The target is the small subunit of molybdopterin converting factor from unclassified Halobacteriales, possibly just one domain of it.

Target sequence: MRWKLFATLAETAGTSKLDVAADSAEPTLREAVDALLVAEPELETQLLDSEGELRSHIHLLCDGEDPFRAADGWETDVAAVDEIALFPPVTGG

Starting nanobody, numbered sequentially along the chain: DVQLQASGGGSVQAGGSLRLSCVASQNISRFRILGWYRQVPGSQRERVALIAGSAIIYAGSVEGRFTISRDNAKNSIYLQMNNLKPEDSAVYYCRASRYEPYWGQGTQVTVSS

Folding the sequences together gives this model.
Amino acid sequence: MRWKLFATLAETAGTSKLDVAADSAEPTLREAVDALLVAEPELETQLLDSEGELRSHIHLLCDGEDPFRAADGWETDVAAVDEIALFPPVTGG
Amino acid sequence: DVQLQASGGGSVQAGGSLRLSCVASQNISRFRILGWYRQVPGSQRERVALIAGSAIIYAGSVEGRFTISRDNAKNSIYLQMNNLKPEDSAVYYCRASRYEPYWGQGTQVTVSS
Repeated sequence: MRWKLFATLAETAGTSKLDVAADSAEPTLREAVDALLVAEPELETQLLDSEGELRSHIHLLCDGEDPFRAADGWETDVAAVDEIALFPPVTGG
Repeated sequence: DVQLQASGGGSVQAGGSLRLSCVASQNISRFRILGWYRQVPGSQRERVALIAGSAIIYAGSVEGRFTISRDNAKNSIYLQMNNLKPEDSAVYYCRASRYEPYWGQGTQVTVSS
């Protein structure tokens, strides 16, 4: 999976672009994010709330589309997705 | 409050094996990221192995020799360390997080040549 990280997320990861290998041929969004987090564990507090859900001001786009609005959220099949983009919260998360 | 108790360290000759254990005071299924770090004096803590869901990553220096695993029924995570080398000598810390990380107290691993 190709990840595109913006602003403070890129600073935390040390890069704005990251390639993360998937363990499954048909990963869900949850699995793809879990793979990102083992590669860059310091992103956890910036991306997830204390319940393990995406923080409300984080925008996640699969090939430019919001899977929580237009697809199955965490259960979205991302096997055909070329790039997932993550945008940090504007101020104070 | 989350507490992590690491154990299983010790002294072993090069080529030997050890199995580290870490027991959590809470159900480990509640954590997103679980794993092991290690530290030698004068250096920063370095990632050894992490699990999140089905995703697993190893440090390149331990890949093929170390295996991380979890047992939710025992609230435990493990690190099987095979073919140990003197450069594997360190204090090994388990880590668990759902949001903020929690750390175990560490267990010393010493590998003599």

All complexes here are computer models, and the binding outcomes drawn from them are predictions, not measurements.

## Trial 1: A52F

The binder's A52, in CDR2, rests against target D34. What happens with the swap A52F?

The modelled interaction gets much weaker, and no reliable pose emerges. Alanine probably sits too close to the target helix to leave room for a phenyl ring.

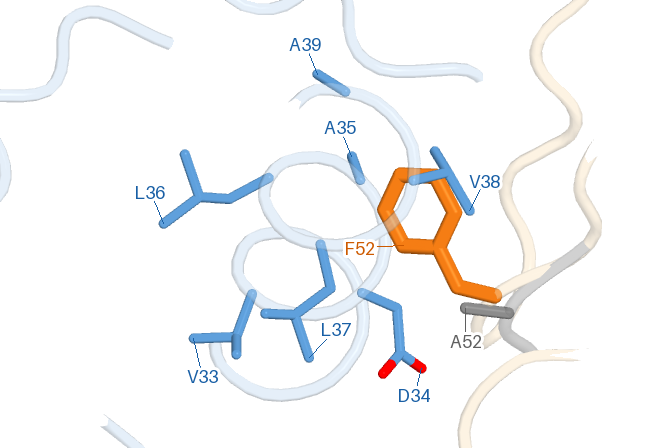
A52F, overlaid on the earlier pose near target D34 and V38, with the old side chain gray, the new one orange and target residues blue. Throughout, dashed lines are the polar contacts of just the one model drawn; the description keeps to bonds found in a majority of the models.

## Trial 2: G53S and S97K

G53 in CDR2 grazes target D34, and S97 in CDR3 hydrogen-bonds to target E44. How do G53S and S97K fare together?

Computed binding drops sharply, leaving no trustworthy pose. Lysine complements glutamate in charge but may be too long here, or the loop may need glycine's flexibility. The two effects cannot be separated.

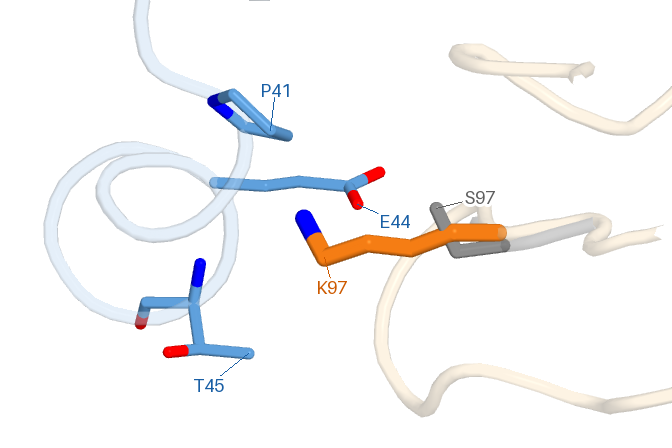
S97K, overlaid on the earlier pose near target P41, E44 and T45.

## Trial 3: I51M

I51 in CDR2 only brushes target V38. What does I51M do?

Predicted binding is essentially unchanged, so the starting design stays. Methionine makes the same marginal contact, which suggests that this side chain contributes little directly.

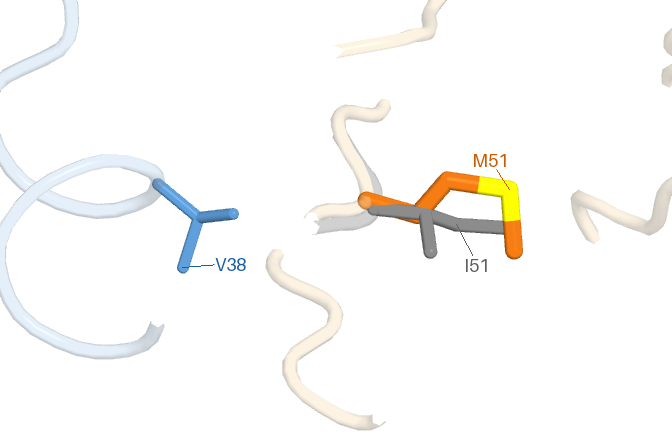
I51M beside target V38.

## Trial 4: I33L and I57N

I33 in CDR1 lies against target L37, P41 and E44, while I57 in CDR2 touches target V38. What follows from I33L with I57N?

The variant is a better predicted binder and becomes the best design so far. L33 trades L37 for V38, and N57 still meets V38. Binder R98 picks up target E51, while framework R47 loses its hydrogen bond to V38's backbone. These small shifts do not reveal which swap helps.

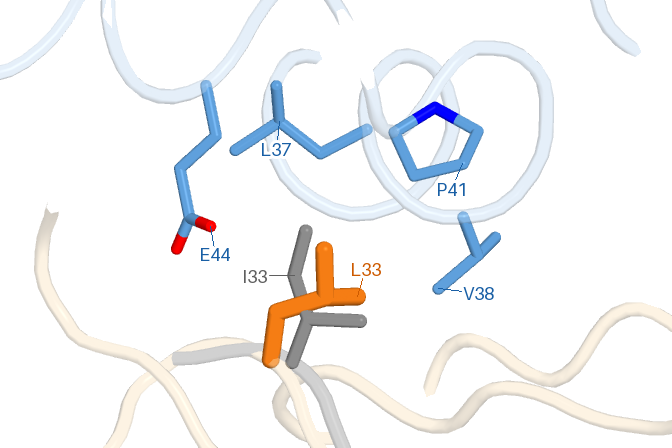
I33L among target L37, V38, P41 and E44.

## Trial 5: S97N

Binder S97 hydrogen-bonds to target E44. Does S97N make a difference?

Computed binding holds about level, and serine stays. Asparagine touches E44 without the hydrogen bond. Binder R95 gains a salt bridge to target E42, while CDR3 loses contact with target D49 and E51. The serine's bond seems dispensable, or else the changes offset each other.

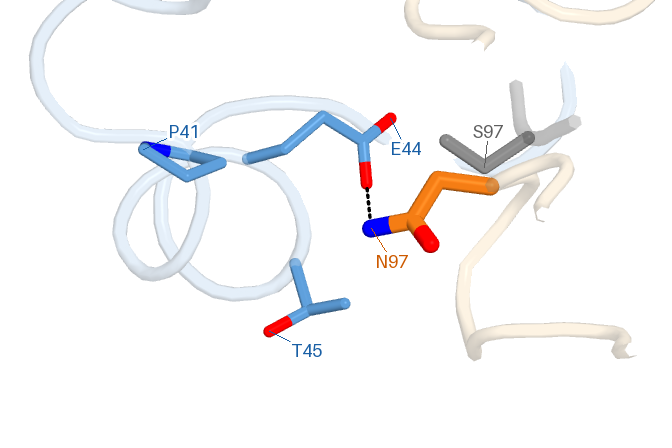
S97N near target P41, E44 and T45.

## Trial 6: L50G and G53M

L50 in CDR2 covers target V38 and P41, and binder G53 skims target D34. What comes of L50G with G53M?

The pair is predicted to impair binding. G50 hardly reaches V38, M53 finds no lasting partner, and binder A52 and A55 lose D34. Removing leucine's nonpolar surface is a plausible cause, though methionine may also disturb the loop.

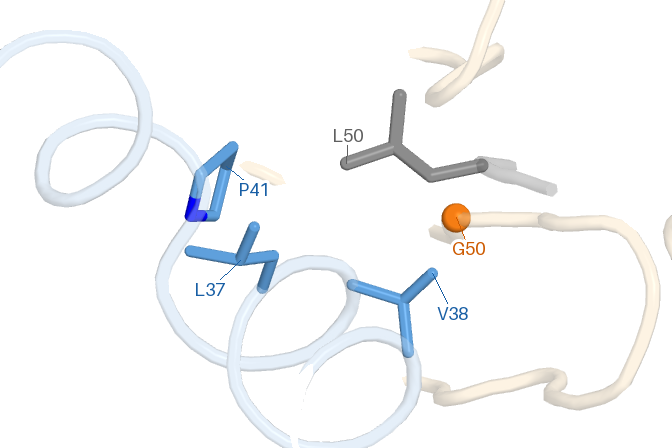
L50G facing target L37, V38 and P41.

## Trial 7: L50N

How does L50N alone affect the design, given that binder L50 lies on target V38 and P41?

The modelled interaction gets weaker. Asparagine keeps V38 and hydrogen-bonds to its backbone, but loses P41. A polar bond apparently cannot make up for leucine's cover of this hydrophobic patch.

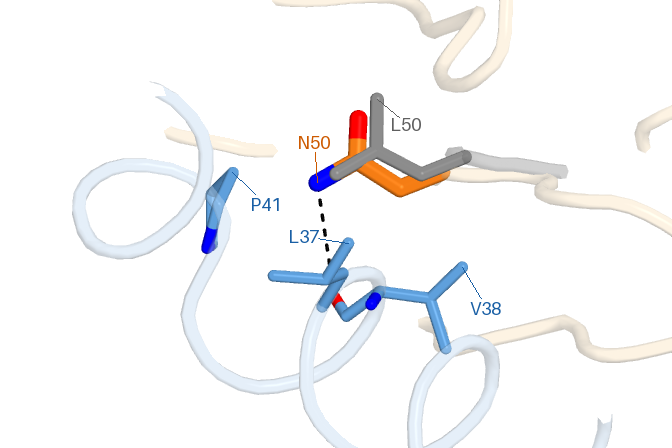
L50N facing target L37, V38 and P41.

## Trial 8: L50V

L50V puts a smaller nonpolar side chain at the same binder position, opposite target V38 and P41. What is the result?

Computed binding goes down. Valine touches both residues, and binder L33 adds target L37, so the contacts do not explain the loss. Leucine's longer reach may simply fill the space better.

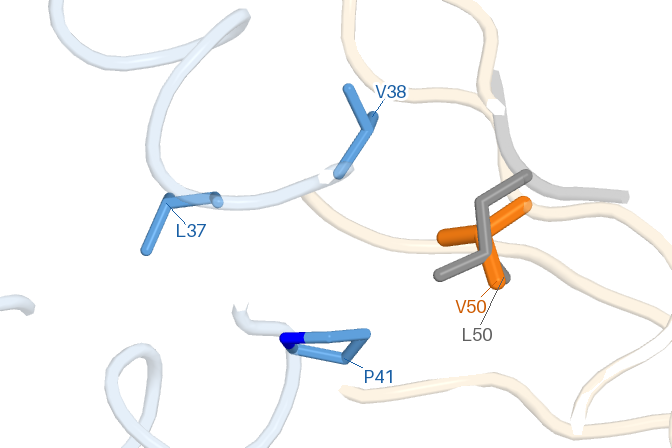
L50V facing target L37, V38 and P41.

## Trial 9: L33Y and I51P

Binder L33 contacts target V38, P41 and E44, while I51 lies at the fringe of V38. What do L33Y and I51P do?

This is a far poorer predicted binder, with no dependable pose. Tyrosine may crowd the interface, and proline, lacking a backbone NH, may disrupt the strand leading into the CDR2 turn. Either could be responsible.

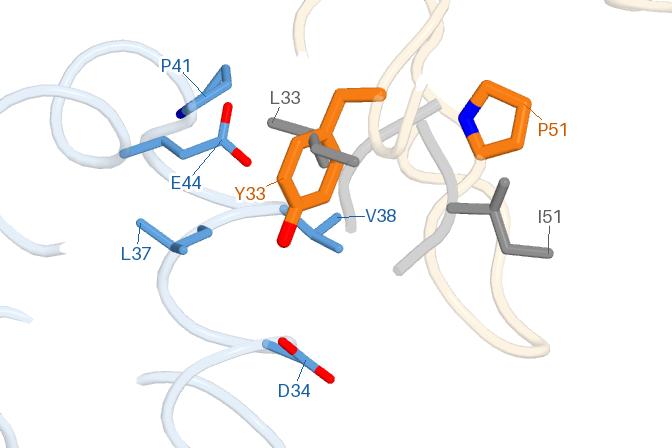
L33Y and I51P near target D34, L37, V38, P41 and E44.

## Trial 10: I56L

I56 in CDR2 makes only glancing contact with target V38. How does I56L compare?

Predicted binding stays much the same, and the swap is not kept. Leucine brushes target D23 and V38, and is probably too peripheral to matter.

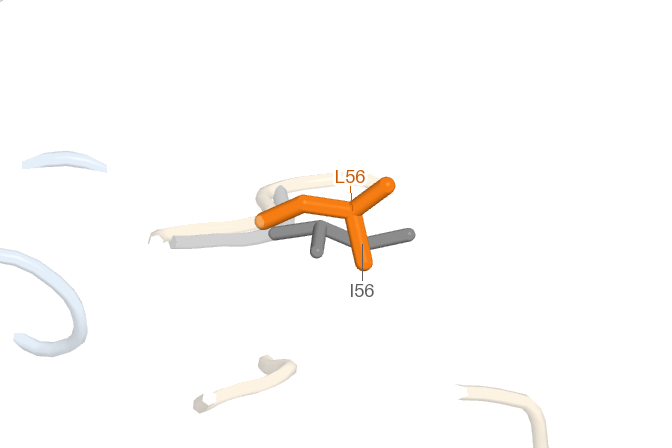
I56L, with no target residue close enough to be drawn.

## Trial 11: R32T and L33I

R32 in CDR1 forms a salt bridge with target D34 but also presses against the like-charged target R30. Binder L33 touches target V38, P41 and E44. What happens with R32T and L33I?

The modelled interaction gets stronger, and both swaps carry forward. T32 touches and hydrogen-bonds to E44, the restored I33 returns to L37, P41 and E44, and binder Y99 gains a backbone hydrogen bond to E44. Less charge repulsion and better bonding around E44 may outweigh the lost salt bridge, though neither swap is tested alone.

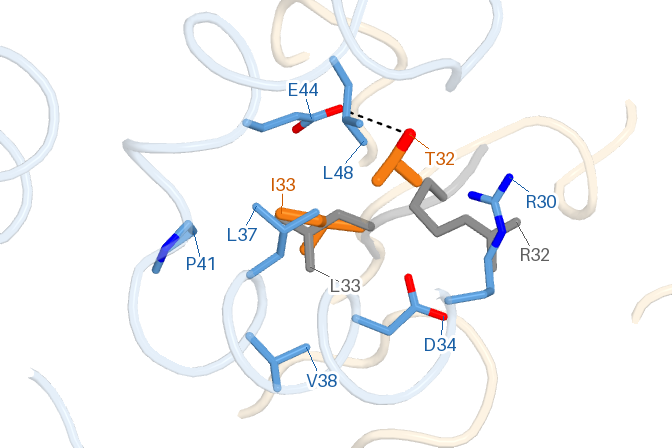
R32T and L33I near target R30, D34, L37, P41 and E44.

## Trial 12: L50A and I51Y

Binder L50 sits on target V38 and P41, with I51 just reaching V38. What is the effect of L50A with I51Y?

Computed binding falls steeply. The pose shifts: A50 keeps only V38, Y51 remains marginal, and binder T32 loses target E44. Framework Y37 moves onto V38 and P41, evidently without compensating. The result fits a need for leucine at 50, although tyrosine may share the blame.

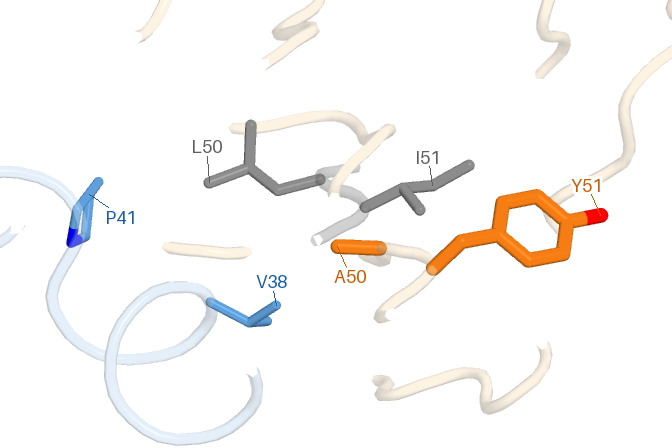
L50A and I51Y beside target V38 and P41.

## Trial 13: I33P and R98H

Binder I33 meets target L37, P41 and E44, while R98 in CDR3 now only grazes target E44 and S50. How do I33P and R98H fare?

They are predicted to impair binding severely. P33 keeps the same partners, and H98 hydrogen-bonds to the backbone of S50. However, binder T32 loses E44, and Y99 loses target T45. Proline may distort CDR1, or arginine's charge may be missed on this acidic surface.

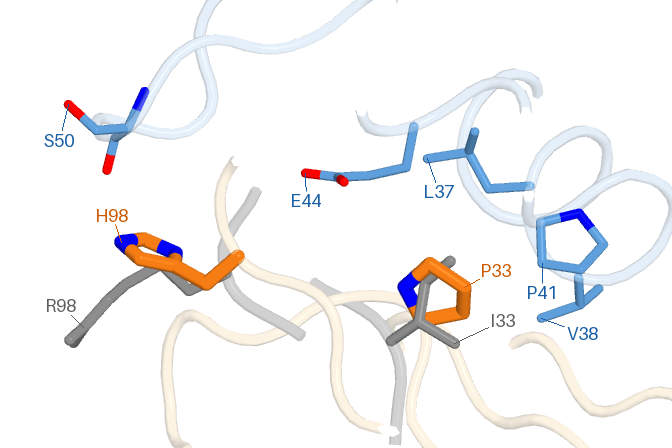
I33P and R98H near target L37, P41, E44 and S50.

## Trial 14: A52G and S97T

Binder A52 touches target D34, and S97 bonds to target E44. What do A52G and S97T bring?

The result is a much poorer predicted binder that the model cannot place with confidence. Glycine may loosen CDR2, or threonine's branch may fit badly beside E44, even though asparagine is tolerated there. Neither swap is isolated.

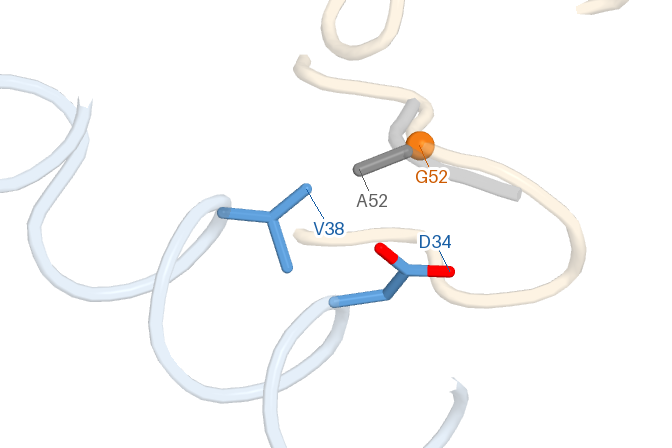
A52G, overlaid on the earlier pose near target D34 and V38.

## Trial 15: T32L and S97K

Binder T32 and S97 both hydrogen-bond to target E44. What happens under T32L and S97K?

The modelled interaction weakens greatly, and no convincing pose remains. Both hydroxyls that served E44 give way to larger side chains. Lysine at 97 also features in trial 2, which makes it suspect, but it is never tried alone.

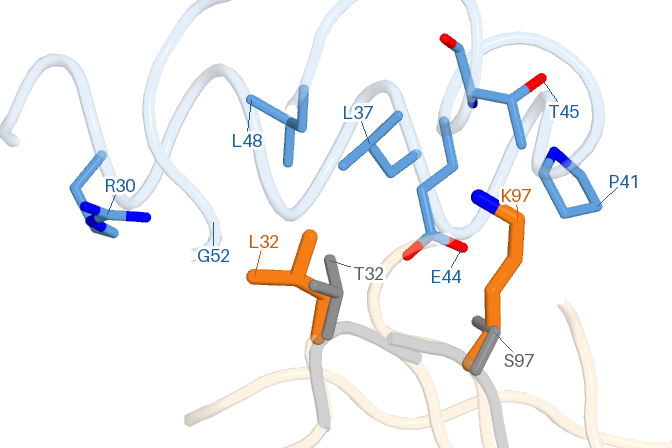
T32L and S97K, overlaid on the earlier pose near target P41, E44 and T45.

## Trial 16: Y99S

Y99 in CDR3 lies against target T45, D49 and S50, and its backbone hydrogen-bonds to target E44. What does Y99S do?

Computed binding goes up, giving a new best design so far. Serine keeps the E44 bond and the D49 contact, and adds hydrogen bonds to target R55 and the backbone of target L48. Binder E100 also bonds to T45. A small hydroxyl side chain seems to settle into this polar loop better than a bulky ring.

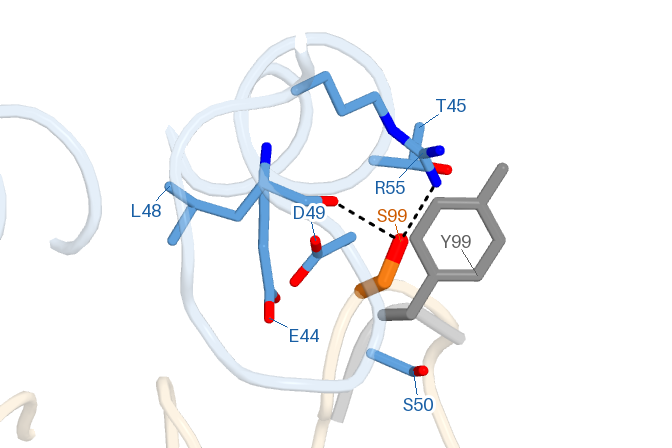
Y99S among target E44, T45, L48, D49, S50 and R55.

## Trial 17: N57A and S99G

Binder N57 touches target V38, while S99 engages target E44, L48, D49 and R55. How do N57A and S99G compare?

The variant is a poorer predicted binder. A57 still meets V38, but G99 retains only the backbone bond to E44. The bonds from binder T32 to E44 and from E100 to target T45 also vanish. Losing serine's hydroxyl is the likelier cause, though N57A may contribute.

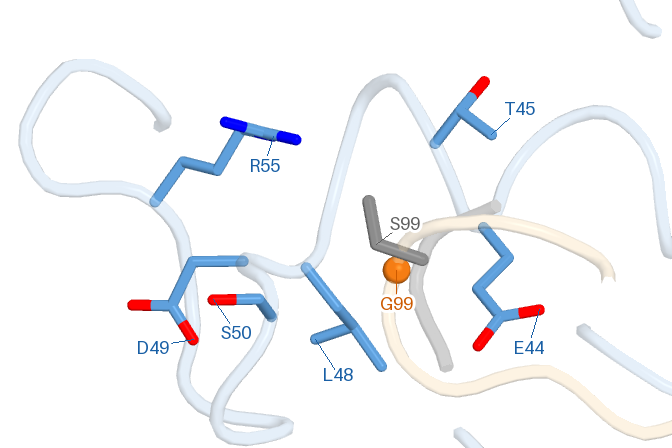
S99G near target E44, L48, D49 and R55.

## Trial 18: T32V and I33A

Binder T32 hydrogen-bonds to target E44, and I33 rests on target L37, P41 and E44. What follows from T32V with I33A?

Predicted binding is greatly impaired, with no credible pose. Valine has threonine's shape without its hydroxyl, and alanine offers much less nonpolar surface than isoleucine. Either loss could unseat CDR1.

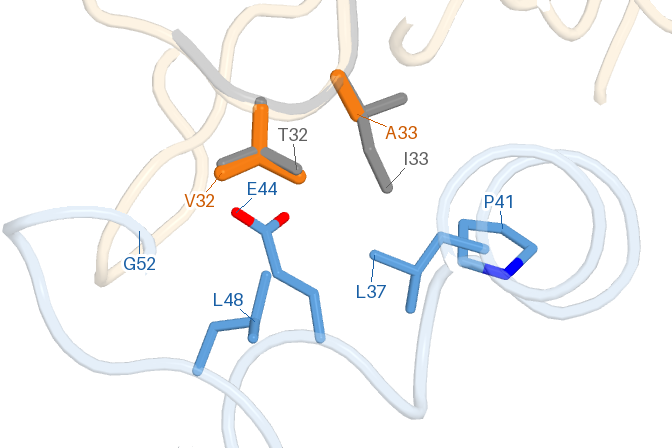
T32V and I33A, overlaid on the earlier pose near target L37, P41 and E44.

## What this target wants

The best design overall comes from trial 16 and carries R32T, I57N and Y99S. It is a far better predicted binder than the start, with a confidently modelled interface.

Final sequence: DVQLQASGGGSVQAGGSLRLSCVASQNISRFTILGWYRQVPGSQRERVALIAGSAINYAGSVEGRFTISRDNAKNSIYLQMNNLKPEDSAVYYCRASRSEPYWGQGTQVTVSS

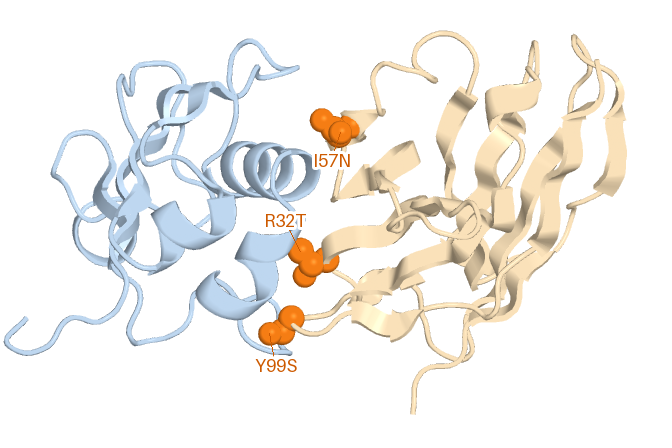
The final complex, with the target pale blue, the binder pale orange and the side chains that differ from the start as orange spheres.

The predictions favor aliphatic cover for target L37, V38 and P41. Binder position 50 does best with leucine, and position 33 accepts isoleucine or leucine. Alanines at 52 and 55 fit against target D34, while N57 borders V38.

Around target E44 and the following loop, the models favor small polar side chains: threonine at binder position 32, serine or asparagine at 97, and serine at 99, which reaches target L48 and R55. Binder R30, R47, R98 and E100 add polar links to target E51, A39, S50 and T45, respectively. Positions 51 and 56 tolerate conservative swaps with no predicted gain.

The predictions argue against a bulky ring at binder position 52 and a smaller or polar residue at 50. Less certainly, because these swaps come only in pairs, they discourage lysine at 97, proline at 33 or 51, tyrosine or alanine at 33, and removal of the hydroxyl at 32 or 99.